Edits to a minibinder against a stress-response A/B barrel protein

The target is a bacterial stress-response A/B barrel domain-containing protein.

Target sequence: MVKHIVMFKLKEEFNGKTARENAEEAKARAEQLKDLVPSVEKMEVVCNAPAADGTNYELALICDFQDMAGLDAYQKHPEHVKFGAFISQMRESRACIDYEY

Starting binder sequence: QRFEEPKYNSEYTRKAADFMQERFDDIVSKGYSLLEIADIVYKLFNAYADENKKSPEQSSILYDQADDFIDFIFRYLENQ

Here is the predicted structure of the unmutated complex.
């Protein structure tokens, strides 16, 4: 199995919305990928808690794939590309870790 | 303008950068929205990967490189 964890730091403001508002919209869009992308075994999408440190990253995707081929298929999938394009407009930083288990 | 990131210093990633740099003027001159530019860049890096990738870690580094190239284009456009 492969675990794919991605975190996004978002712009303080984009298109009239705060980082928190944009993170919630991005979360709703990312949650659709679980059902649209066949190689996704499991996906959890979470936002930084309102009471947490505001300098934390705003959004995380925690994904499971059968293997690295499944992860590659996910990253190339047209629906994932659409999500990537969406978040690129408001993203300041991205961090990722992939591990096998 | 030239995209330069020291962490992309393998033959594979340097050739990917050259592939994208050859298309830079075309991408920035067409009046595309930021959303369209990001979509185009990801699709071009995926096309490069389909022709050239030999291992799974090459997928991850190209995805990171695509993000950095998108950010490079966005900064270029902000300064025009």
């Amino acid at each position: 199995m492969v675990k794919h964890i991605v975190m996004f730091k978002l712009k303080e403001e984009f298109n009239g919305k705060t980082a928190r508002e944009n993170a919630e919209e991005a979360k709703a869009r990312a949650e659709q990928l679980k059902d649209l992308v066949p190689s996704v075994e499991k996906m959890e999408v979470v936002c930084n808690a309102p009471a947490a440190d505001g300098t934390n990253y705003e959004l995380a995707l925690i994904c499971d794939f059968q293997d690295m081929a499944g992860l590659d298929a996910y990253q190339k999938h047209p629906e994932h590309v659409k999500f990537g394009a969406f978040i690129s407009q408001m993203r300041e930083s991205r961090a990722c870790i992939d591990y096998e288990y | 303008q030239r995209f330069e990131e020291p962490k992309y210093n393998s033959e594979y990633t340097r050739k990917a950068a050259d592939f994208m740099q050859e298309r830079f003027d075309d991408i920035v001159s067409k009046g595309y929205s930021l959303l369209e530019i990001a979509d185009i860049v990801y699709k071009l890096f995926n096309a490069y990967a389909d022709e050239n990738k030999k291992s799974p870690e090459q997928s991850s580094i190209l995805y990171d490189q695509a993000d950095d190239f998108i950010d490079f284009i966005f900064r270029y456009l902000e300064n025009q």

All structures and outcomes here are computed predictions, not laboratory measurements.

1. Is Tyr42Ser expected to enhance or reduce affinity? In the starting binder, the first working design, this helix 2 tyrosine rests against target Val81, Gly84 and Ala85 and hydrogen-bonds to target Ser88. The edit is expected to reduce affinity greatly and is set aside. No reliable bound arrangement emerges, probably because serine is too small to cover the surface beneath the ring.

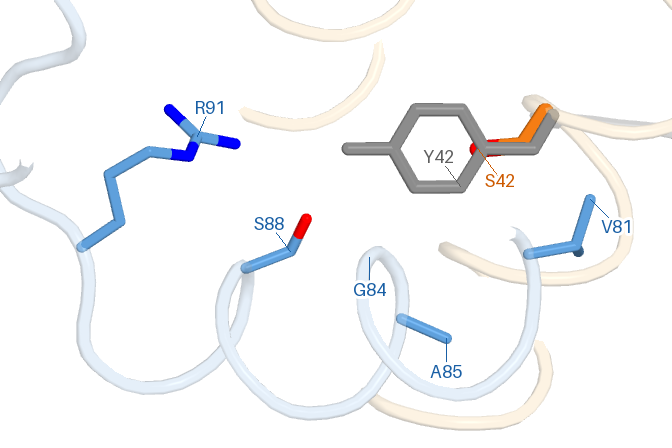
Tyr42Ser is laid onto the earlier pose, with the old side chain gray, the new one orange, and target Val81, Gly84, Ala85 and Ser88 blue. In every panel, a dashed line is a polar contact in that particular model; only those that persist from model to model count as bonds in the text.

2. Is binding worse or better with Glu5Gln, at a loop position with no lasting target contact? Better, the prediction says, and this candidate becomes the working design. Gln5 makes no lasting contact either. Elsewhere, binder Glu57 meets target Met68, binder Tyr42 loses its hydrogen bond, and binder Lys53 leaves target Asp72 and Lys76. These shifts do not clearly explain the gain.

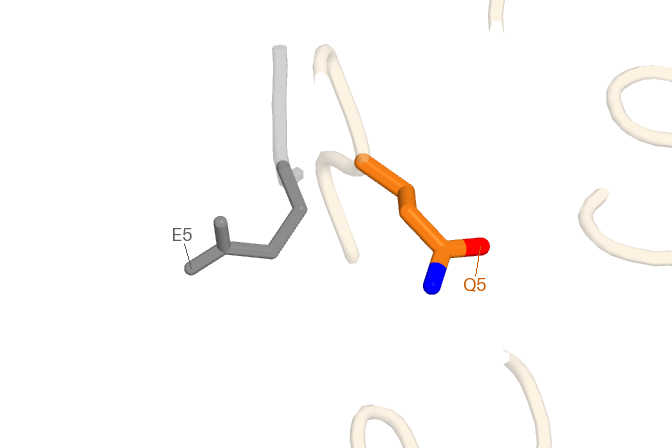
Glu5Gln is shown with no target residue near enough to draw.

3. Does Asp64His, which replaces a helix 3 aspartate salt-bridged to target Arg94, weaken binding? No, it is predicted to strengthen it, and the edit is carried forward. His64 lies against target Cys96, and binder Ser60 gains a hydrogen bond to target Gln75. A ring may suit this target strand better than a small acid does.

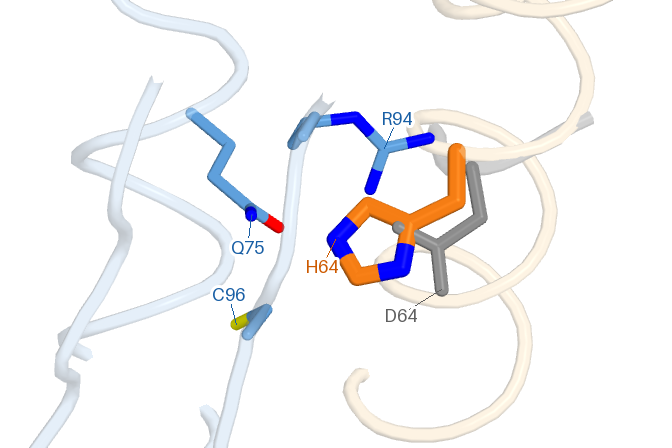
Asp64His appears with target Gln75, Arg94 and Cys96.

4. Would you keep or drop a candidate with Asp39Val and Phe74Glu? Asp39 in helix 2 grazes target Val81 and Ala85, while Phe74 in helix 3 leans on target Ser88. Drop it, since predicted binding suffers. Val39 only brushes target Ala85, Glu74 forms a salt bridge with target Lys11, and binder Ser59 loses a hydrogen bond to target Lys76. The new charge pair may not repay the lost aromatic packing, though either edit could be responsible.

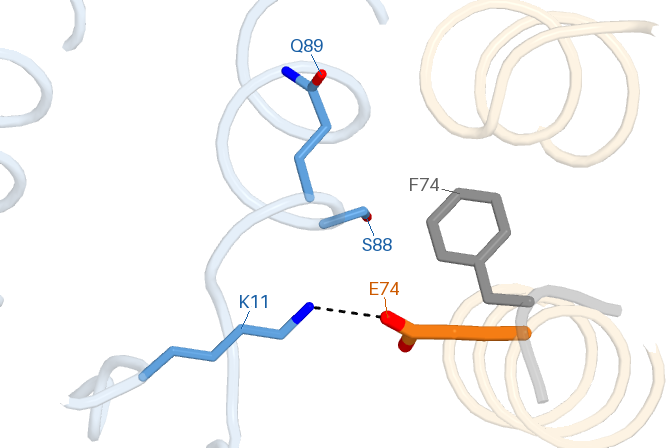
Phe74Glu appears with target Lys11, Ser88 and Gln89.

5. Does Ser60Ile, which replaces the helix 3 serine hydrogen-bonded to target Gln75, render the binder less effective? Yes, far less effective in the model, so the working design stands. The binder adopts a different pose, with Ile60 just reaching target Lys17. The larger, branched side chain may not fit among its present neighbours.

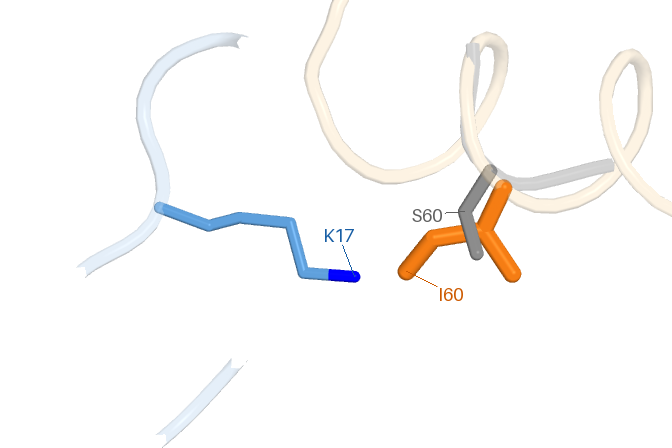
Ser60Ile appears with target Lys17, the old binder laid onto the new pose.

6. What is the verdict on Leu35Ala with Ala49Pro: a help, a hindrance or neither? Both sit in helix 2, where Leu35 presses on target Ala85 and Gln89 and Ala49 skims target Lys76. The pair is a large predicted hindrance and is discarded. Ala35 hardly reaches its partners, Pro49 holds no contact, and binder Asp50 loses its salt bridge to target Lys76. Reduced packing, a helix distorted by proline, or both could be the cause.

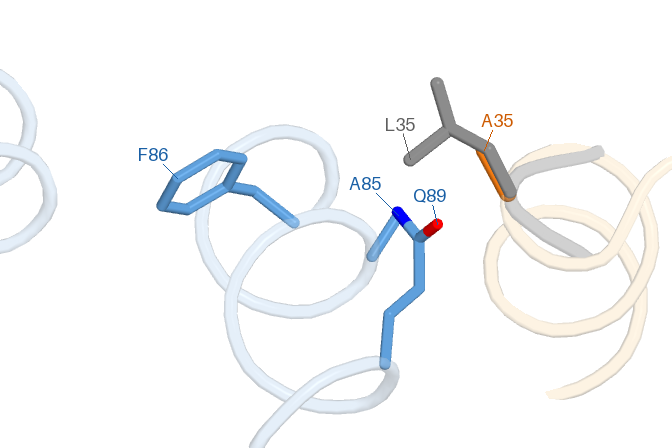
Leu35Ala appears with target Ala85, Phe86 and Gln89.

7. Are His64Asp and Asp67Tyr together expected to enhance or reduce affinity? In helix 3, His64 touches target Cys96, and Asp67 forms salt bridges with target Arg91 and Arg94. A large reduction is expected, so neither is kept. Asp64 regains its bridge to target Arg94, while Tyr67 lies against both arginines and makes a backbone hydrogen bond with target Arg91. Losing the acid between two positive charges plausibly adds to the cost of undoing Asp64His.

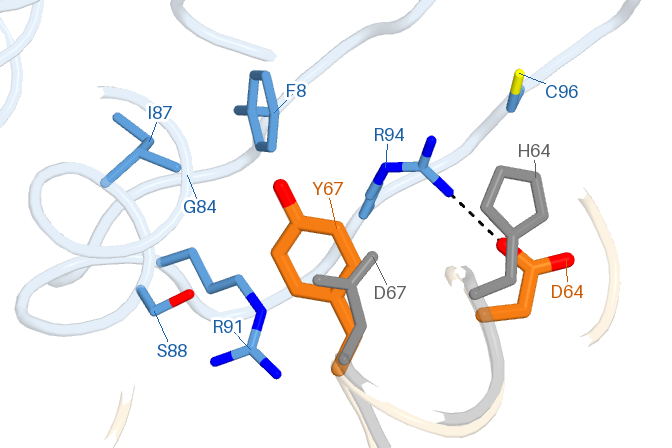
Asp67Tyr and His64Asp appear with target residues including Arg91, Arg94 and Cys96.

8. Is binding worse or better with Ser60Ile plus Tyr63Thr? In helix 3, Ser60 hydrogen-bonds to target Gln75, while Tyr63 contacts target Gln75 and His80, hydrogen-bonding to the latter. Modelled binding is better, and this becomes the working design. Ile60 nestles against target Met68, Leu71 and Asp72, Thr63 touches target Gln75, and binder Ser59 gains a hydrogen bond to target Asp72. Since Ser60Ile alone fares badly, the smaller residue at 63 probably lets isoleucine settle onto this partly hydrophobic patch.

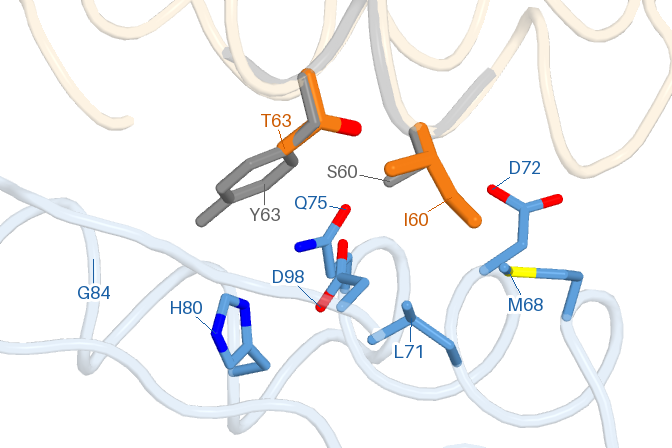
Ser60Ile and Tyr63Thr appear with target Met68, Leu71, Asp72, Gln75 and His80.

9. Do Ser59Arg and Ile60Ser weaken binding? In helix 3, Ser59 hydrogen-bonds to target Asp72 and Lys76, and Ile60 covers target Met68, Leu71 and Asp72. Yes, predicted binding falls sharply, and both edits are left behind. Arg59 forms a salt bridge with target Asp72 but brings positive charge near target Lys76, while Ser60 only grazes target Gln75 and Asp98. Repulsion and lost hydrophobic packing may both contribute.

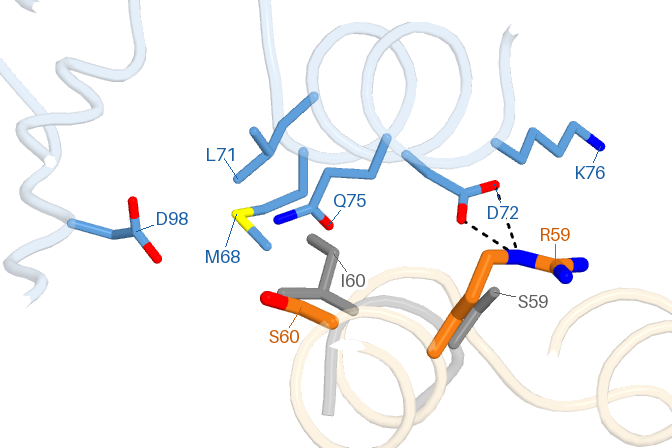
Ile60Ser and Ser59Arg appear with target Met68, Leu71, Asp72 and Lys76.

10. Would you keep or drop Glu4Val, at a loop position without a stable target contact? Drop it, as computed binding is worse. Val4 has no stable partner on the target either, so the contacts leave this result unexplained.

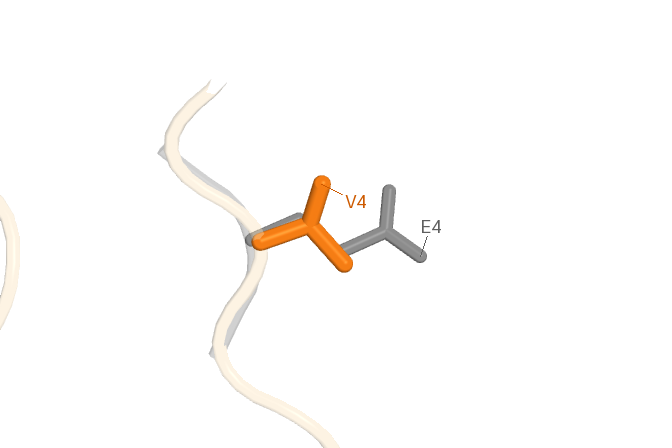
Glu4Val is shown with the old binder laid onto the new pose and no target residue in drawing range.

11. Does Ile70Glu, at a helix 3 position that lightly touches target Ser88 and Arg91, render the binder less effective? No, it is predicted to be about equally effective, and the working design retains Ile70. Glu70 hydrogen-bonds to target Ser88 and forms a salt bridge with target Arg91. The cost of drawing a charged group partly out of water may cancel these gains.

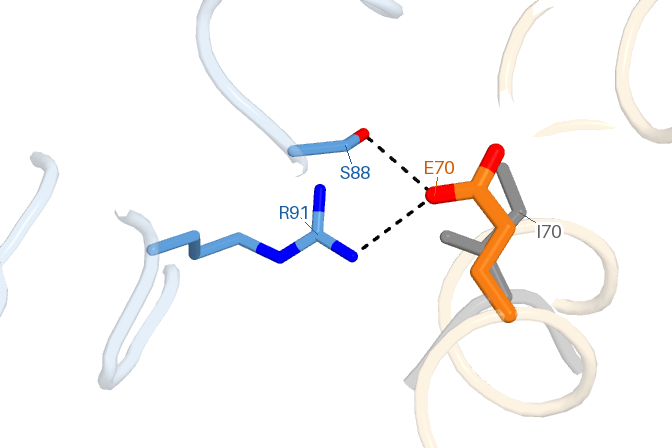
Ile70Glu appears with target Ser88 and Arg91.

12. Is Ile60Ala, which trims the helix 3 side chain resting on target Met68, Leu71 and Asp72, a help, a hindrance or neither? A large hindrance to predicted binding, so Ile60 stays. Ala60 makes no lasting contact, and binder Leu35, Tyr42 and Ser59 each lose an interaction. This single edit suggests that, with Thr63 present, isoleucine's bulk helps seat the wider interface.

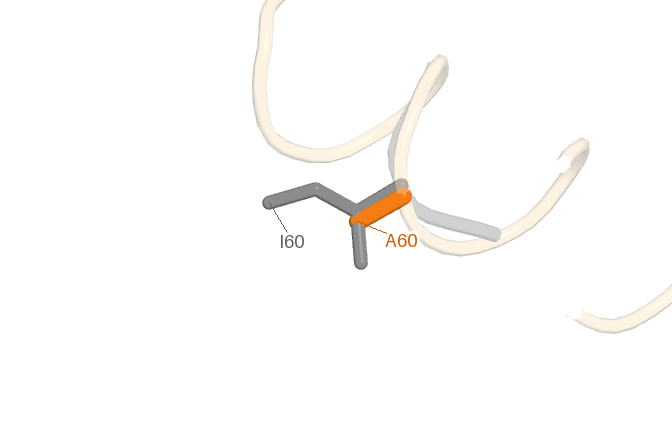
Ile60Ala is shown with the old binder laid onto the new pose and no target residue close enough to draw.

13. Should Ala49Glu with Phe74Arg enhance or reduce affinity? Ala49 in helix 2 brushes target Lys76, and Phe74 in helix 3 sits against target Ser88. Affinity is expected to drop greatly, and the candidate is discarded. The binder cannot be placed with confidence, so its new contacts are unknown. Arg74 might be repelled by target Lys11, but the effects of the two edits cannot be separated.

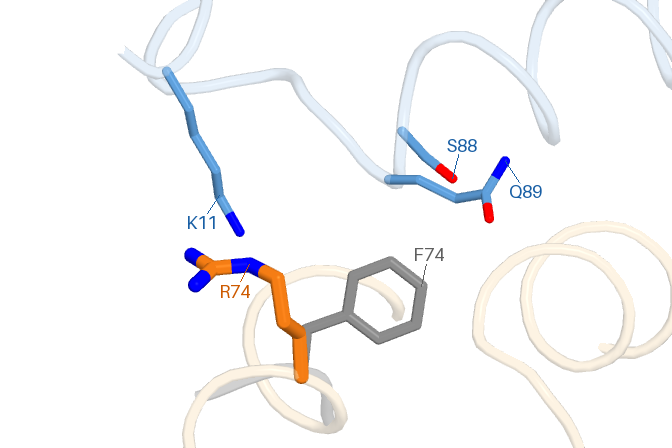
Phe74Arg is laid onto the earlier pose beside target Lys11, Ser88 and Gln89.

14. Is binding worse or better with Leu35Pro and Glu57Asp? Leu35 in helix 2 lies on target Ala85 and Gln89, and Glu57 in helix 3 on target Met68. Far worse, by prediction, so the working design is unchanged. Pro35 keeps only target Gln89, and Asp57 loses hold of the target. Both replacements have less reach, and proline may also strain the helix, so either could account for the loss.

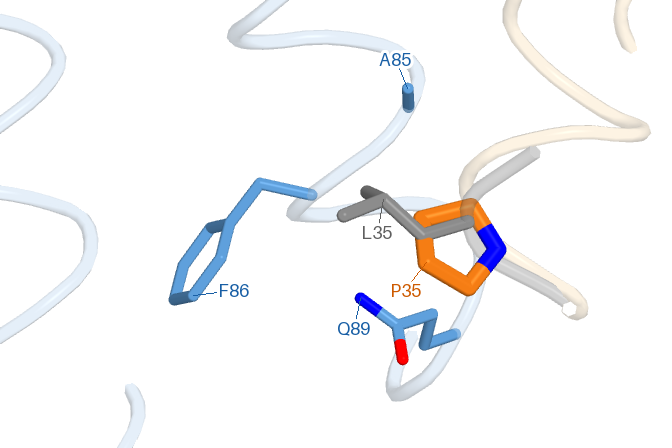
Leu35Pro appears with target Ala85, Phe86 and Gln89.

15. Does Asp67Glu, which lengthens the helix 3 acid bridging target Arg91 and Arg94, weaken binding? No, modelled binding looks about the same, and Asp67 is retained. Glu67 lies against target Arg94 and keeps only that salt bridge. Negative charge may matter more here than exact length.

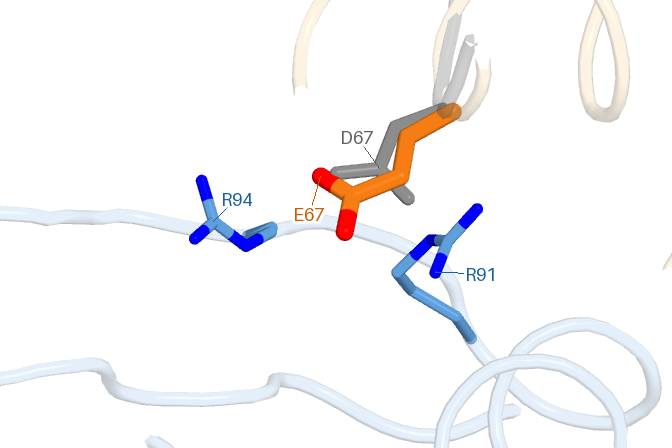
Asp67Glu appears with target Arg91 and Arg94.

16. Would you keep or drop Lys15Glu, a charge reversal at a helix 1 position with no lasting target contact? Drop it, because predicted binding suffers badly. Glu15 also lacks a lasting contact, yet the binder takes a different pose. An effect on the binder's own fold or overall charge is possible, but direct contacts offer no explanation.

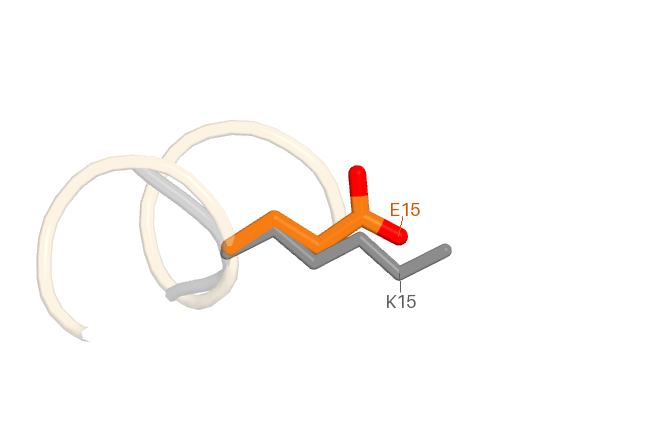
Lys15Glu is shown with the old binder laid onto the new pose and no target residue near enough to draw.

Which design is best overall? Candidate 8, which carries Glu5Gln, Ser60Ile, Tyr63Thr and Asp64His. It is predicted to bind far better than the start, and its interface is modelled with confidence.

Final sequence: QRFEQPKYNSEYTRKAADFMQERFDDIVSKGYSLLEIADIVYKLFNAYADENKKSPEQSIILTHQADDFIDFIFRYLENQ

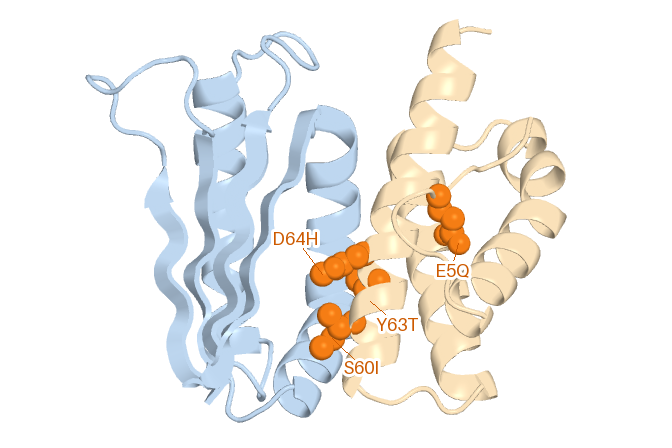
The whole final complex shows the target in pale blue, the binder in pale orange, and side chains that differ from the start as orange spheres.

What does this target want from a binder? The predictions favor substantial side chains against its helices: an aromatic ring at binder position 42 over target Val81 and Gly84, and isoleucine at 60 against target Met68 and Leu71, provided that 63 is the smaller threonine rather than tyrosine. They also favor binder Leu35 on target Ala85 and Gln89 and binder Phe74 on target Ser88, although that evidence comes only from paired edits.

Around this packing, the predictions favor an acid at binder position 67, facing target Arg91 and Arg94, and histidine over aspartate at 64, which hydrogen-bonds to target Arg94 in the final design. The small, neutral binder Ser59 links the oppositely charged target Asp72 and Lys76. Binder Asp50, Asp71 and Glu78 pair with target Lys76, Arg91 and Lys11 respectively, though no candidate tests them.

The predictions argue against shrinking binder Tyr42 or Ile60 and, less certainly, against proline in helix 2 or arginine at 59 or 74. An extra salt bridge does not guarantee a gain. Binder positions away from the interface also count, with Glu4, Gln5 and Lys15 each favored over the alternative tried, for reasons the contacts do not reveal.